# Nanobody mutations against the ferredoxin-thioredoxin reductase catalytic chain

Target, ferredoxin-thioredoxin reductase catalytic chain: MTSENQNKKLEAMKNFAEQYAKRTDTYFCSEPSVTAVVIQGLAQHKEELGAPLCPCRYYEDKEAEVKNTFWNCPCVPMRERKECHCMLFITPDNEFAGEKQEISWEDLQGVK

Starting nanobody, numbered sequentially along the chain: EVQLVESGGGLVQAGGSLRLSCVASGITDSYYANAWYRQPPGNERDWVATILDGGTYYADSVKGRFTVSRDNAKNTLYLQMNSLEPEDTATYYCWDFFERIWGQGTLVTVSS

This is the structural model for those sequences.
Amino acid sequence: MTSENQNKKLEAMKNFAEQYAKRTDTYFCSEPSVTAVVIQGLAQHKEELGAPLCPCRYYEDKEAEVKNTFWNCPCVPMRERKECHCMLFITPDNEFAGEKQEISWEDLQGVK
Amino acid sequence: EVQLVESGGGLVQAGGSLRLSCVASGITDSYYANAWYRQPPGNERDWVATILDGGTYYADSVKGRFTVSRDNAKNTLYLQMNSLEPEDTATYYCWDFFERIWGQGTLVTVSS
């Protein structure tokens, strides 16, 4: 595994998150470290499991959860009710919502 | 109802070490995303460290000196702080991503 492959997965998850926030009219957290670590966690799961399983939950059997898809980002709660328990996608009426739907590479890389 | 209680703060000389604890009560399932933040006197709250499923992340200012960990059997989050500097003086808070709550804070004072 190379750093270049990790960066490709990270870039893919960053692009997904930004496009999905825009499509769903949701915003990233006012604290950029939250957004950054969750995107890093999604990229890690994508690399390890082949799917962006939510990084904020413990799973007895991650392979089964990936096949079930319920917690693959965007998870069922997010798709159905705009409920993201990782605080990646936040509705604008929520006190933790920031004003941005984009994250800089500097902020994203700064949590490594 | 979920509550977070930090402890372990105190007065320490520069170069010393402290271990902070954050005990979560009322949690009955497998949430796995927590963070430490700190608020220096008269300043904004700063991100320190985050633990997700399978990964830990640190602010540049503490990387190599601080270690975040979690004992799931005890529902306890830890922050091991080594090589402390006066700039580490702050009230330290734990954060739970899922419940979106803070603890009450524990004060760390580092004197020269």

All structures and binding outcomes here are computed predictions, and none comes from an experiment.

## Contacts across the CDRs

The first mutant combined S30N in CDR1, where the serine grazed target R57 and Y58, with F98I in CDR3, where the phenylalanine lay against target H85. Predicted affinity fell, and the starting design remained the running best. No reliable pose emerged, and the loss could not be assigned to either mutation.

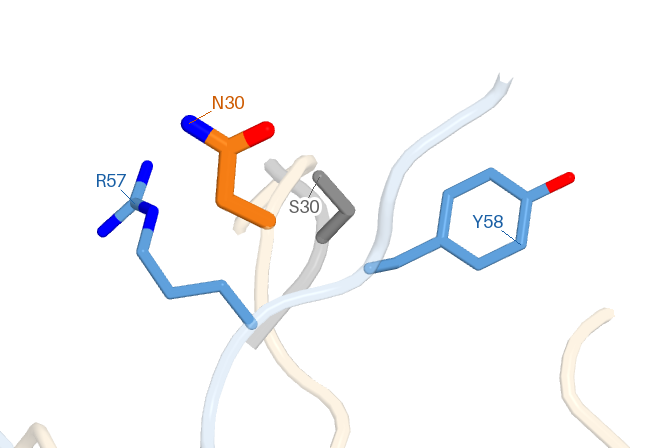
S30N beside target R57 and Y58, with the old side chain in gray, the new one in orange and target residues in blue. In every panel, a dashed line is a polar contact in that particular model; the text follows the consensus of the predictions, so the two can differ.

Y57I replaced a CDR2 tyrosine that rested on target V37, Q40 and V111. This mutant came out behind in the prediction and was dropped. Its placement was uncertain, but a short, branched side chain may be unable to span the surface that the ring covered.

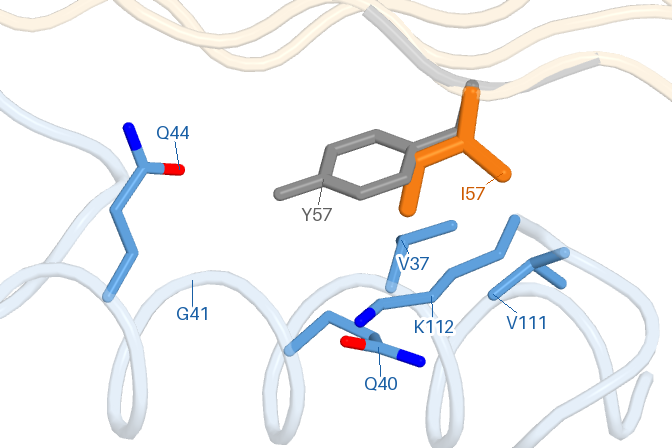
Y57I laid onto the earlier pose, near target V37, Q40 and V111.

F98R changed only the CDR3 residue lying against target H85. Predicted binding was much stronger, making this the running best. The arginine kept the H85 contact, while nanobody L52 picked up target C56, D53 picked up target P55, and A33 lost target C56. A flexible, polar side chain may suit this spot better than a ring, although the contacts hardly explain the gain: the new positive charge even sat close to target R57.

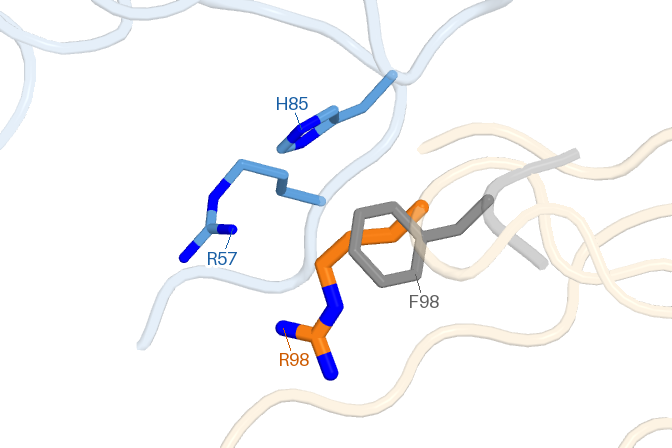
F98R with target R57 and H85.

T50K and D53Q were made together in CDR2. T50 had touched target V37, while D53 had a hydrogen bond to target H45, a salt bridge to K62 and a backbone hydrogen bond with P55. The pair was predicted to be highly damaging and was discarded, with no dependable pose. Losing the salt bridge and putting a lysine beside a valine are both plausible causes, but they were not separated.

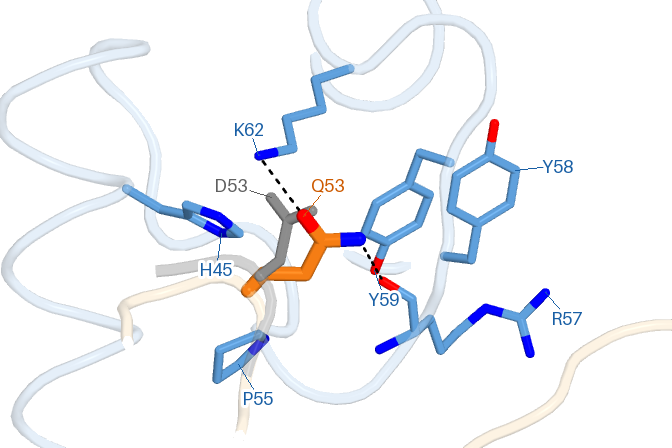
D53Q among target H45, P55 and K62.

Y32S removed a CDR1 ring that leaned on target Y58. It was predicted to be tolerated, with no real gain, so the running best kept its tyrosine. The serine still touched target Y58 and added a hydrogen bond to the backbone of R57, suggesting that the ring was dispensable.

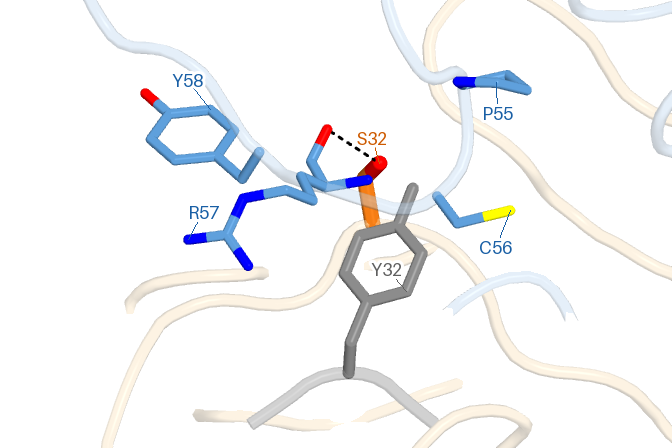
Y32S near target R57 and Y58, with the old binder laid onto the new pose.

## CDR2 and the CDR3 edge

The next mutant paired L52Y with G54Q. L52 had nestled against target V37, P55 and C56, and G54 had only brushed target Q44 and H45. Predicted affinity fell sharply, and neither mutation was kept. The model found no convincing pose. Both residues grew, so crowding at either site is a possible reason.

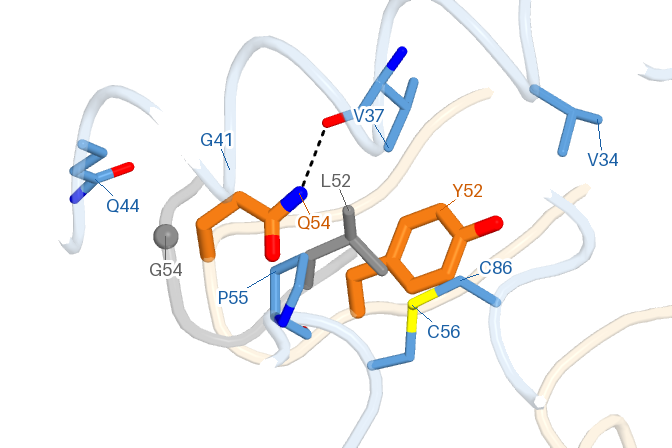
L52Y and G54Q near target V37, Q44, P55 and C56.

G54L changed just that glycine, with its light contact on target Q44 and H45. It came out far behind the running best in the prediction. The leucine did reach target G41, Q44 and H45, but nanobody W47 and T50 lost target V37, and L52 lost target P55. The projecting side chain probably bought its own contacts by levering its neighbors away.

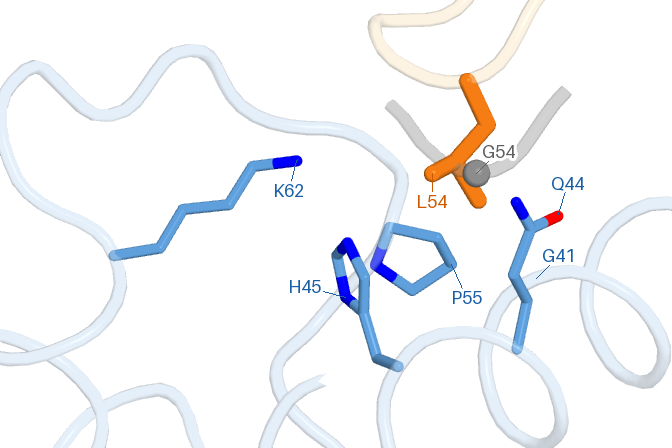
G54L against target G41, Q44 and H45.

In CDR3, R100K replaced an arginine that hydrogen-bonded to the backbone of target C84. Predicted binding was essentially unchanged, and the arginine stayed. The lysine lay along target M87 and F96 instead, so either long, basic side chain seems able to serve here.

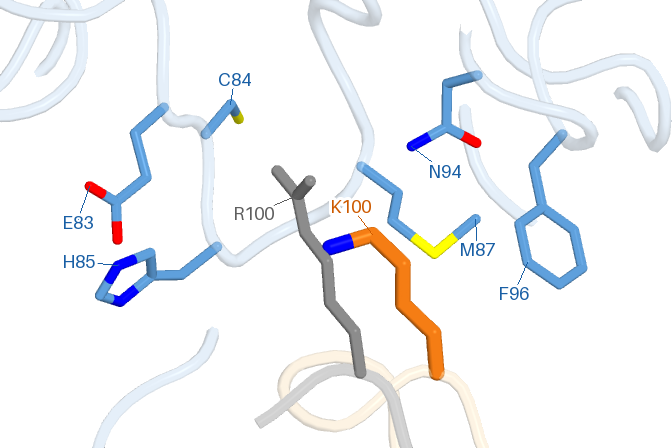
R100K near target C84, M87 and F96.

Y57N put a small amide in place of the ring covering target V37, Q40 and V111. The mutation was predicted to impair binding severely and was set aside. There was no trustworthy pose to inspect, but as with isoleucine, the likely cost was the loss of a broad packing surface.

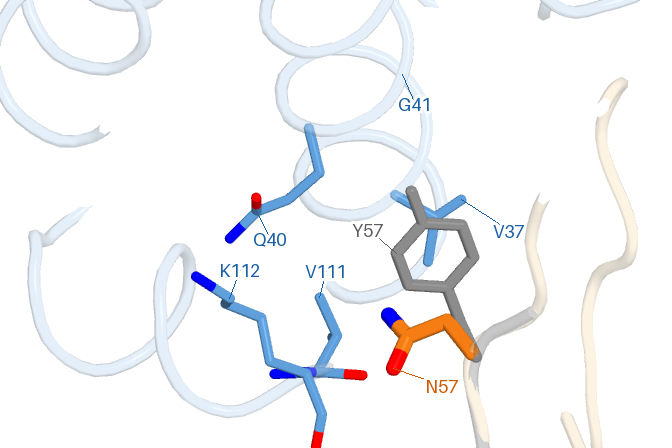
Y57N laid onto the earlier pose, near target V37, Q40 and V111.

G54P returned to the glycine skimming target Q44 and H45. Predicted affinity rose greatly, and this mutant became the running best. The proline fitted against target G41, Q44, H45 and P55, with a hydrogen bond from its backbone to Q44. Contact with target C56 passed from nanobody L52 to A33. Unlike leucine, proline holds its carbons close to the backbone, so it probably filled a shallow space without prying the surfaces apart, and it may also have stiffened the loop.

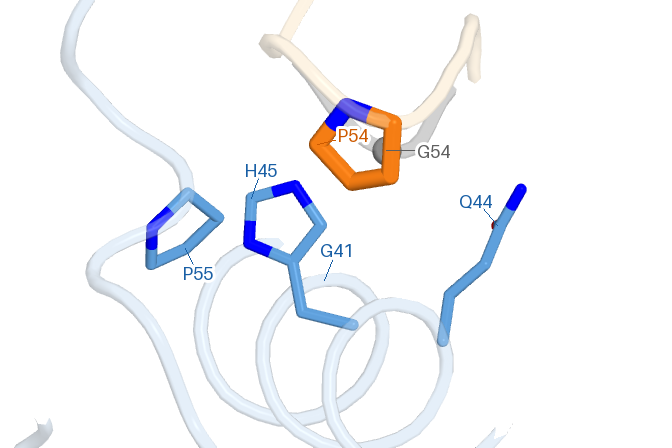
G54P against target G41, Q44, H45 and P55.

L52W enlarged the residue now sitting on target V37 and P55. Predicted binding was much weaker, so the leucine stayed. The complex could not be modelled with confidence. Together with the earlier mutant containing L52Y, this suggested too little room for an aromatic ring.

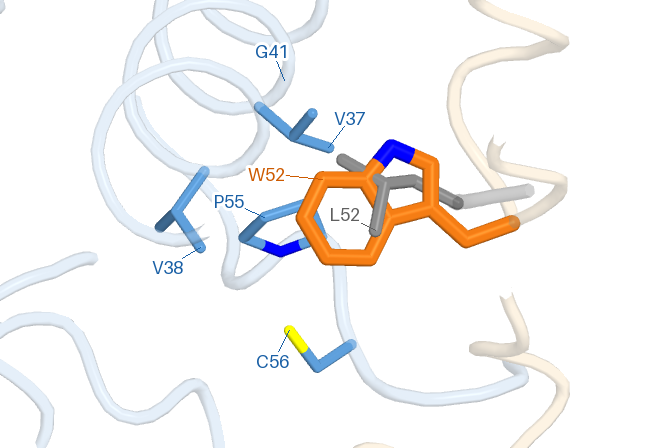
L52W near target V37 and P55.

Y57H exchanged one ring for another. In the running best, the tyrosine touched target V37 and Q40 and hydrogen-bonded to Q44. The prediction put the mutant far behind, and it was not carried forward. Histidine retained only target V37, and nanobody framework residue K63 lost its hydrogen bond to the backbone of target K112. Aromaticity alone was apparently not enough, and all three replacements pointed to a need for tyrosine's reach.

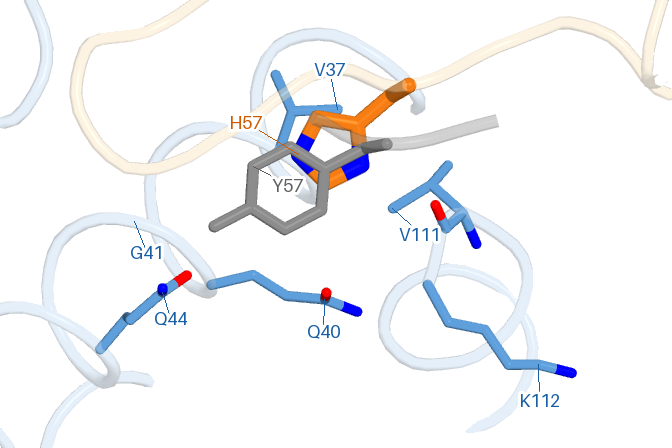
Y57H near target V37, Q40, Q44 and K112.

## The M87 and F96 patch and the surrounding loops

W95F shrank a CDR3 residue that sat on target M87 and F96. The mutation was predicted to be advantageous and joined the running best. Phenylalanine touched the same two residues, so the contacts do not account for the gain, though a smaller, wholly nonpolar ring may settle more easily on this hydrophobic patch.

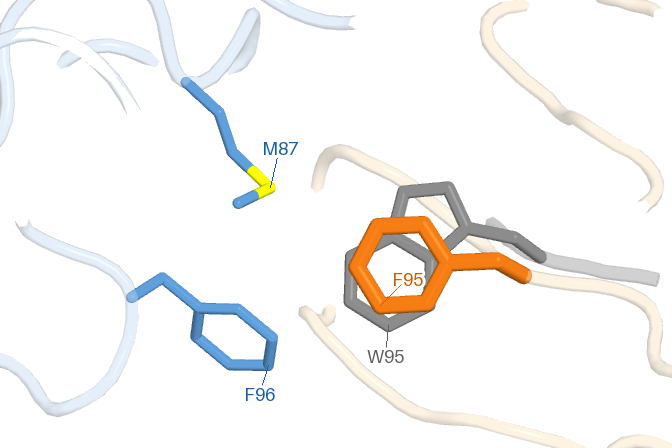
W95F against target M87 and F96.

F95Y then added a hydroxyl to that ring on target M87 and F96. Predicted affinity dropped steeply, and the phenylalanine was retained. Tyrosine made only faint contact with the patch, and nanobody F97 lost target C86. New hydrogen bonds from nanobody S30 and Y31 to the backbones of target Y58 and H85 did not compensate. The hydroxyl probably found neither room nor a partner.

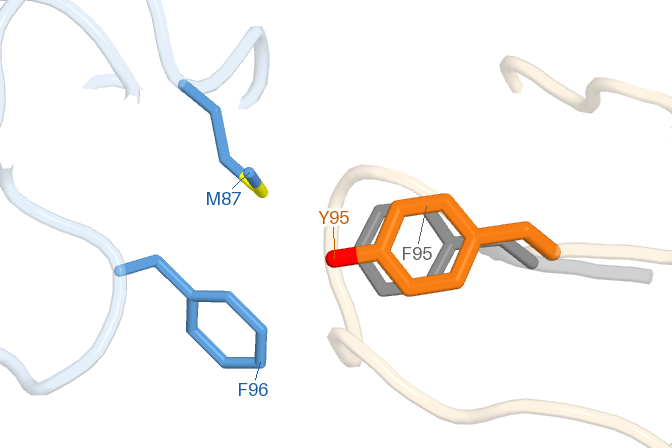
F95Y beside target M87 and F96.

Back in CDR2, P54F replaced the proline tucked against target G41, Q44, H45 and P55. This was predicted to be very damaging, leaving the running best as it was. Phenylalanine still touched the first three but lost target P55 and the hydrogen bond to Q44. As with leucine, a side chain extending well beyond the backbone seemed a poor match for the shallow site.

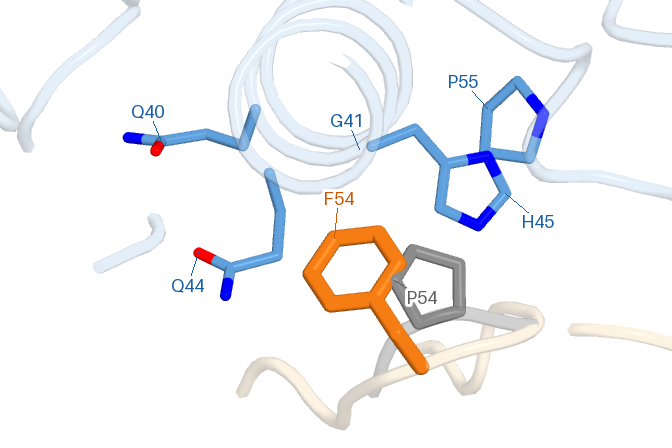
P54F near target G41, Q44, H45 and P55.

Y32M and L52N came as a pair. By this point Y32 only grazed target C56 and R57, while L52 rested on target V37 and P55. The mutant came out ahead in the prediction, and both mutations entered the running best.

M32 made a backbone hydrogen bond with target C56 and touched Y58, while N52 kept only target P55. Nanobody S30 gained packing and a backbone hydrogen bond with target Y58, and Y31 bonded to the backbone of target H85. In exchange, nanobody Y37 and P54 lost their hydrogen bonds to target S33 and Q44, and F97 lost target V37. Closer seating of CDR1 may explain the gain, but neither mutation can be credited alone.

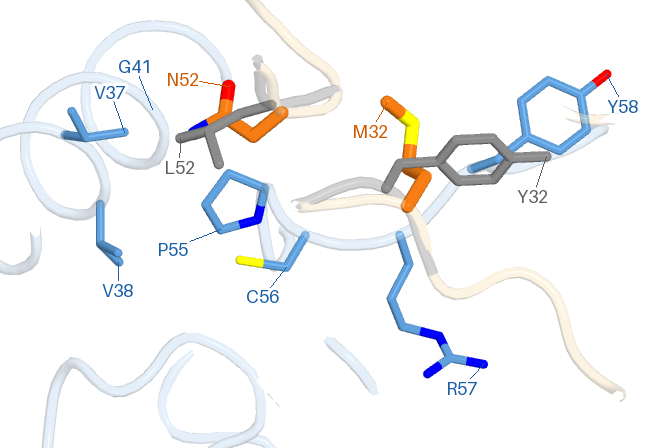
Y32M and L52N near target V37, P55, C56 and Y58.

R98Y replaced the CDR3 arginine that sat near target R57, packed against H85 and shared a backbone hydrogen bond with it. Predicted binding was far weaker, and the mutation was not kept. Tyrosine still touched target H85 but lost that bond. Nanobody S30 and Y37 also lost hydrogen bonds to target R57 and E31, and F97 lost target M87, although P54 regained its bond to target Q44. Like the original phenylalanine, a rigid ring seemed to fit less well than arginine, even without the nearby like charges.

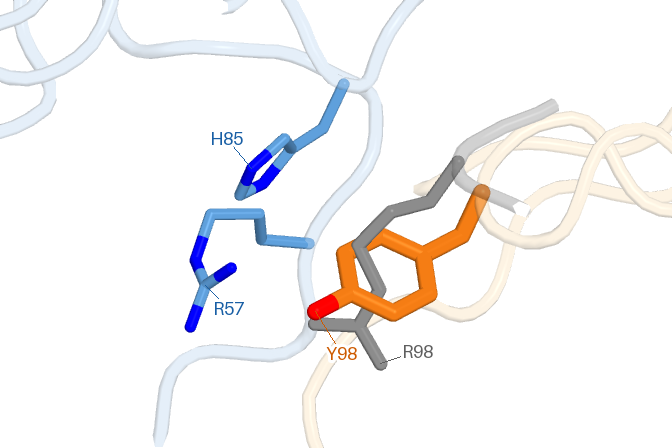
R98Y with target R57 and H85.

## The whole interface

The best design overall carried Y32M, L52N, G54P, W95F and F98R. Its predicted binding was much stronger than that of the starting nanobody, and its interface was modelled with confidence.

Final sequence: EVQLVESGGGLVQAGGSLRLSCVASGITDSYMANAWYRQPPGNERDWVATINDPGTYYADSVKGRFTVSRDNAKNTLYLQMNSLEPEDTATYYCFDFRERIWGQGTLVTVSS

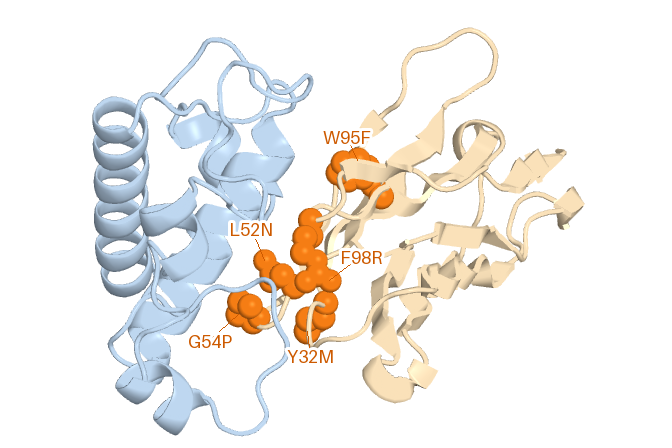
The final complex, with the target in pale blue, the nanobody in pale orange and the side chains that differ from the start as orange spheres.

Against the target helix running from S33 to H45, the predictions favor a compact proline at nanobody position 54 and a tyrosine at 57 that reaches from target V37 and Q40 across to V111. They disfavor projecting side chains such as leucine or phenylalanine at 54, shorter ones at 57 and large aromatics at 52, where leucine or asparagine fitted. Nanobody D53, paired with target H45 and K62, looks worth keeping, as does T50, though they were only changed together.

In CDR3, the predictions favor phenylalanine at 95 on target M87 and F96, with no added hydroxyl. They prefer arginine to phenylalanine or tyrosine at 98 beside target H85, despite the neighboring target R57, and accept arginine or lysine at 100. CDR1 meets target C56 to Y58 largely through backbone hydrogen bonds and appears to need no ring at 32. Overall, the predictions favor side chains that fill their own site while leaving the neighboring contacts seated.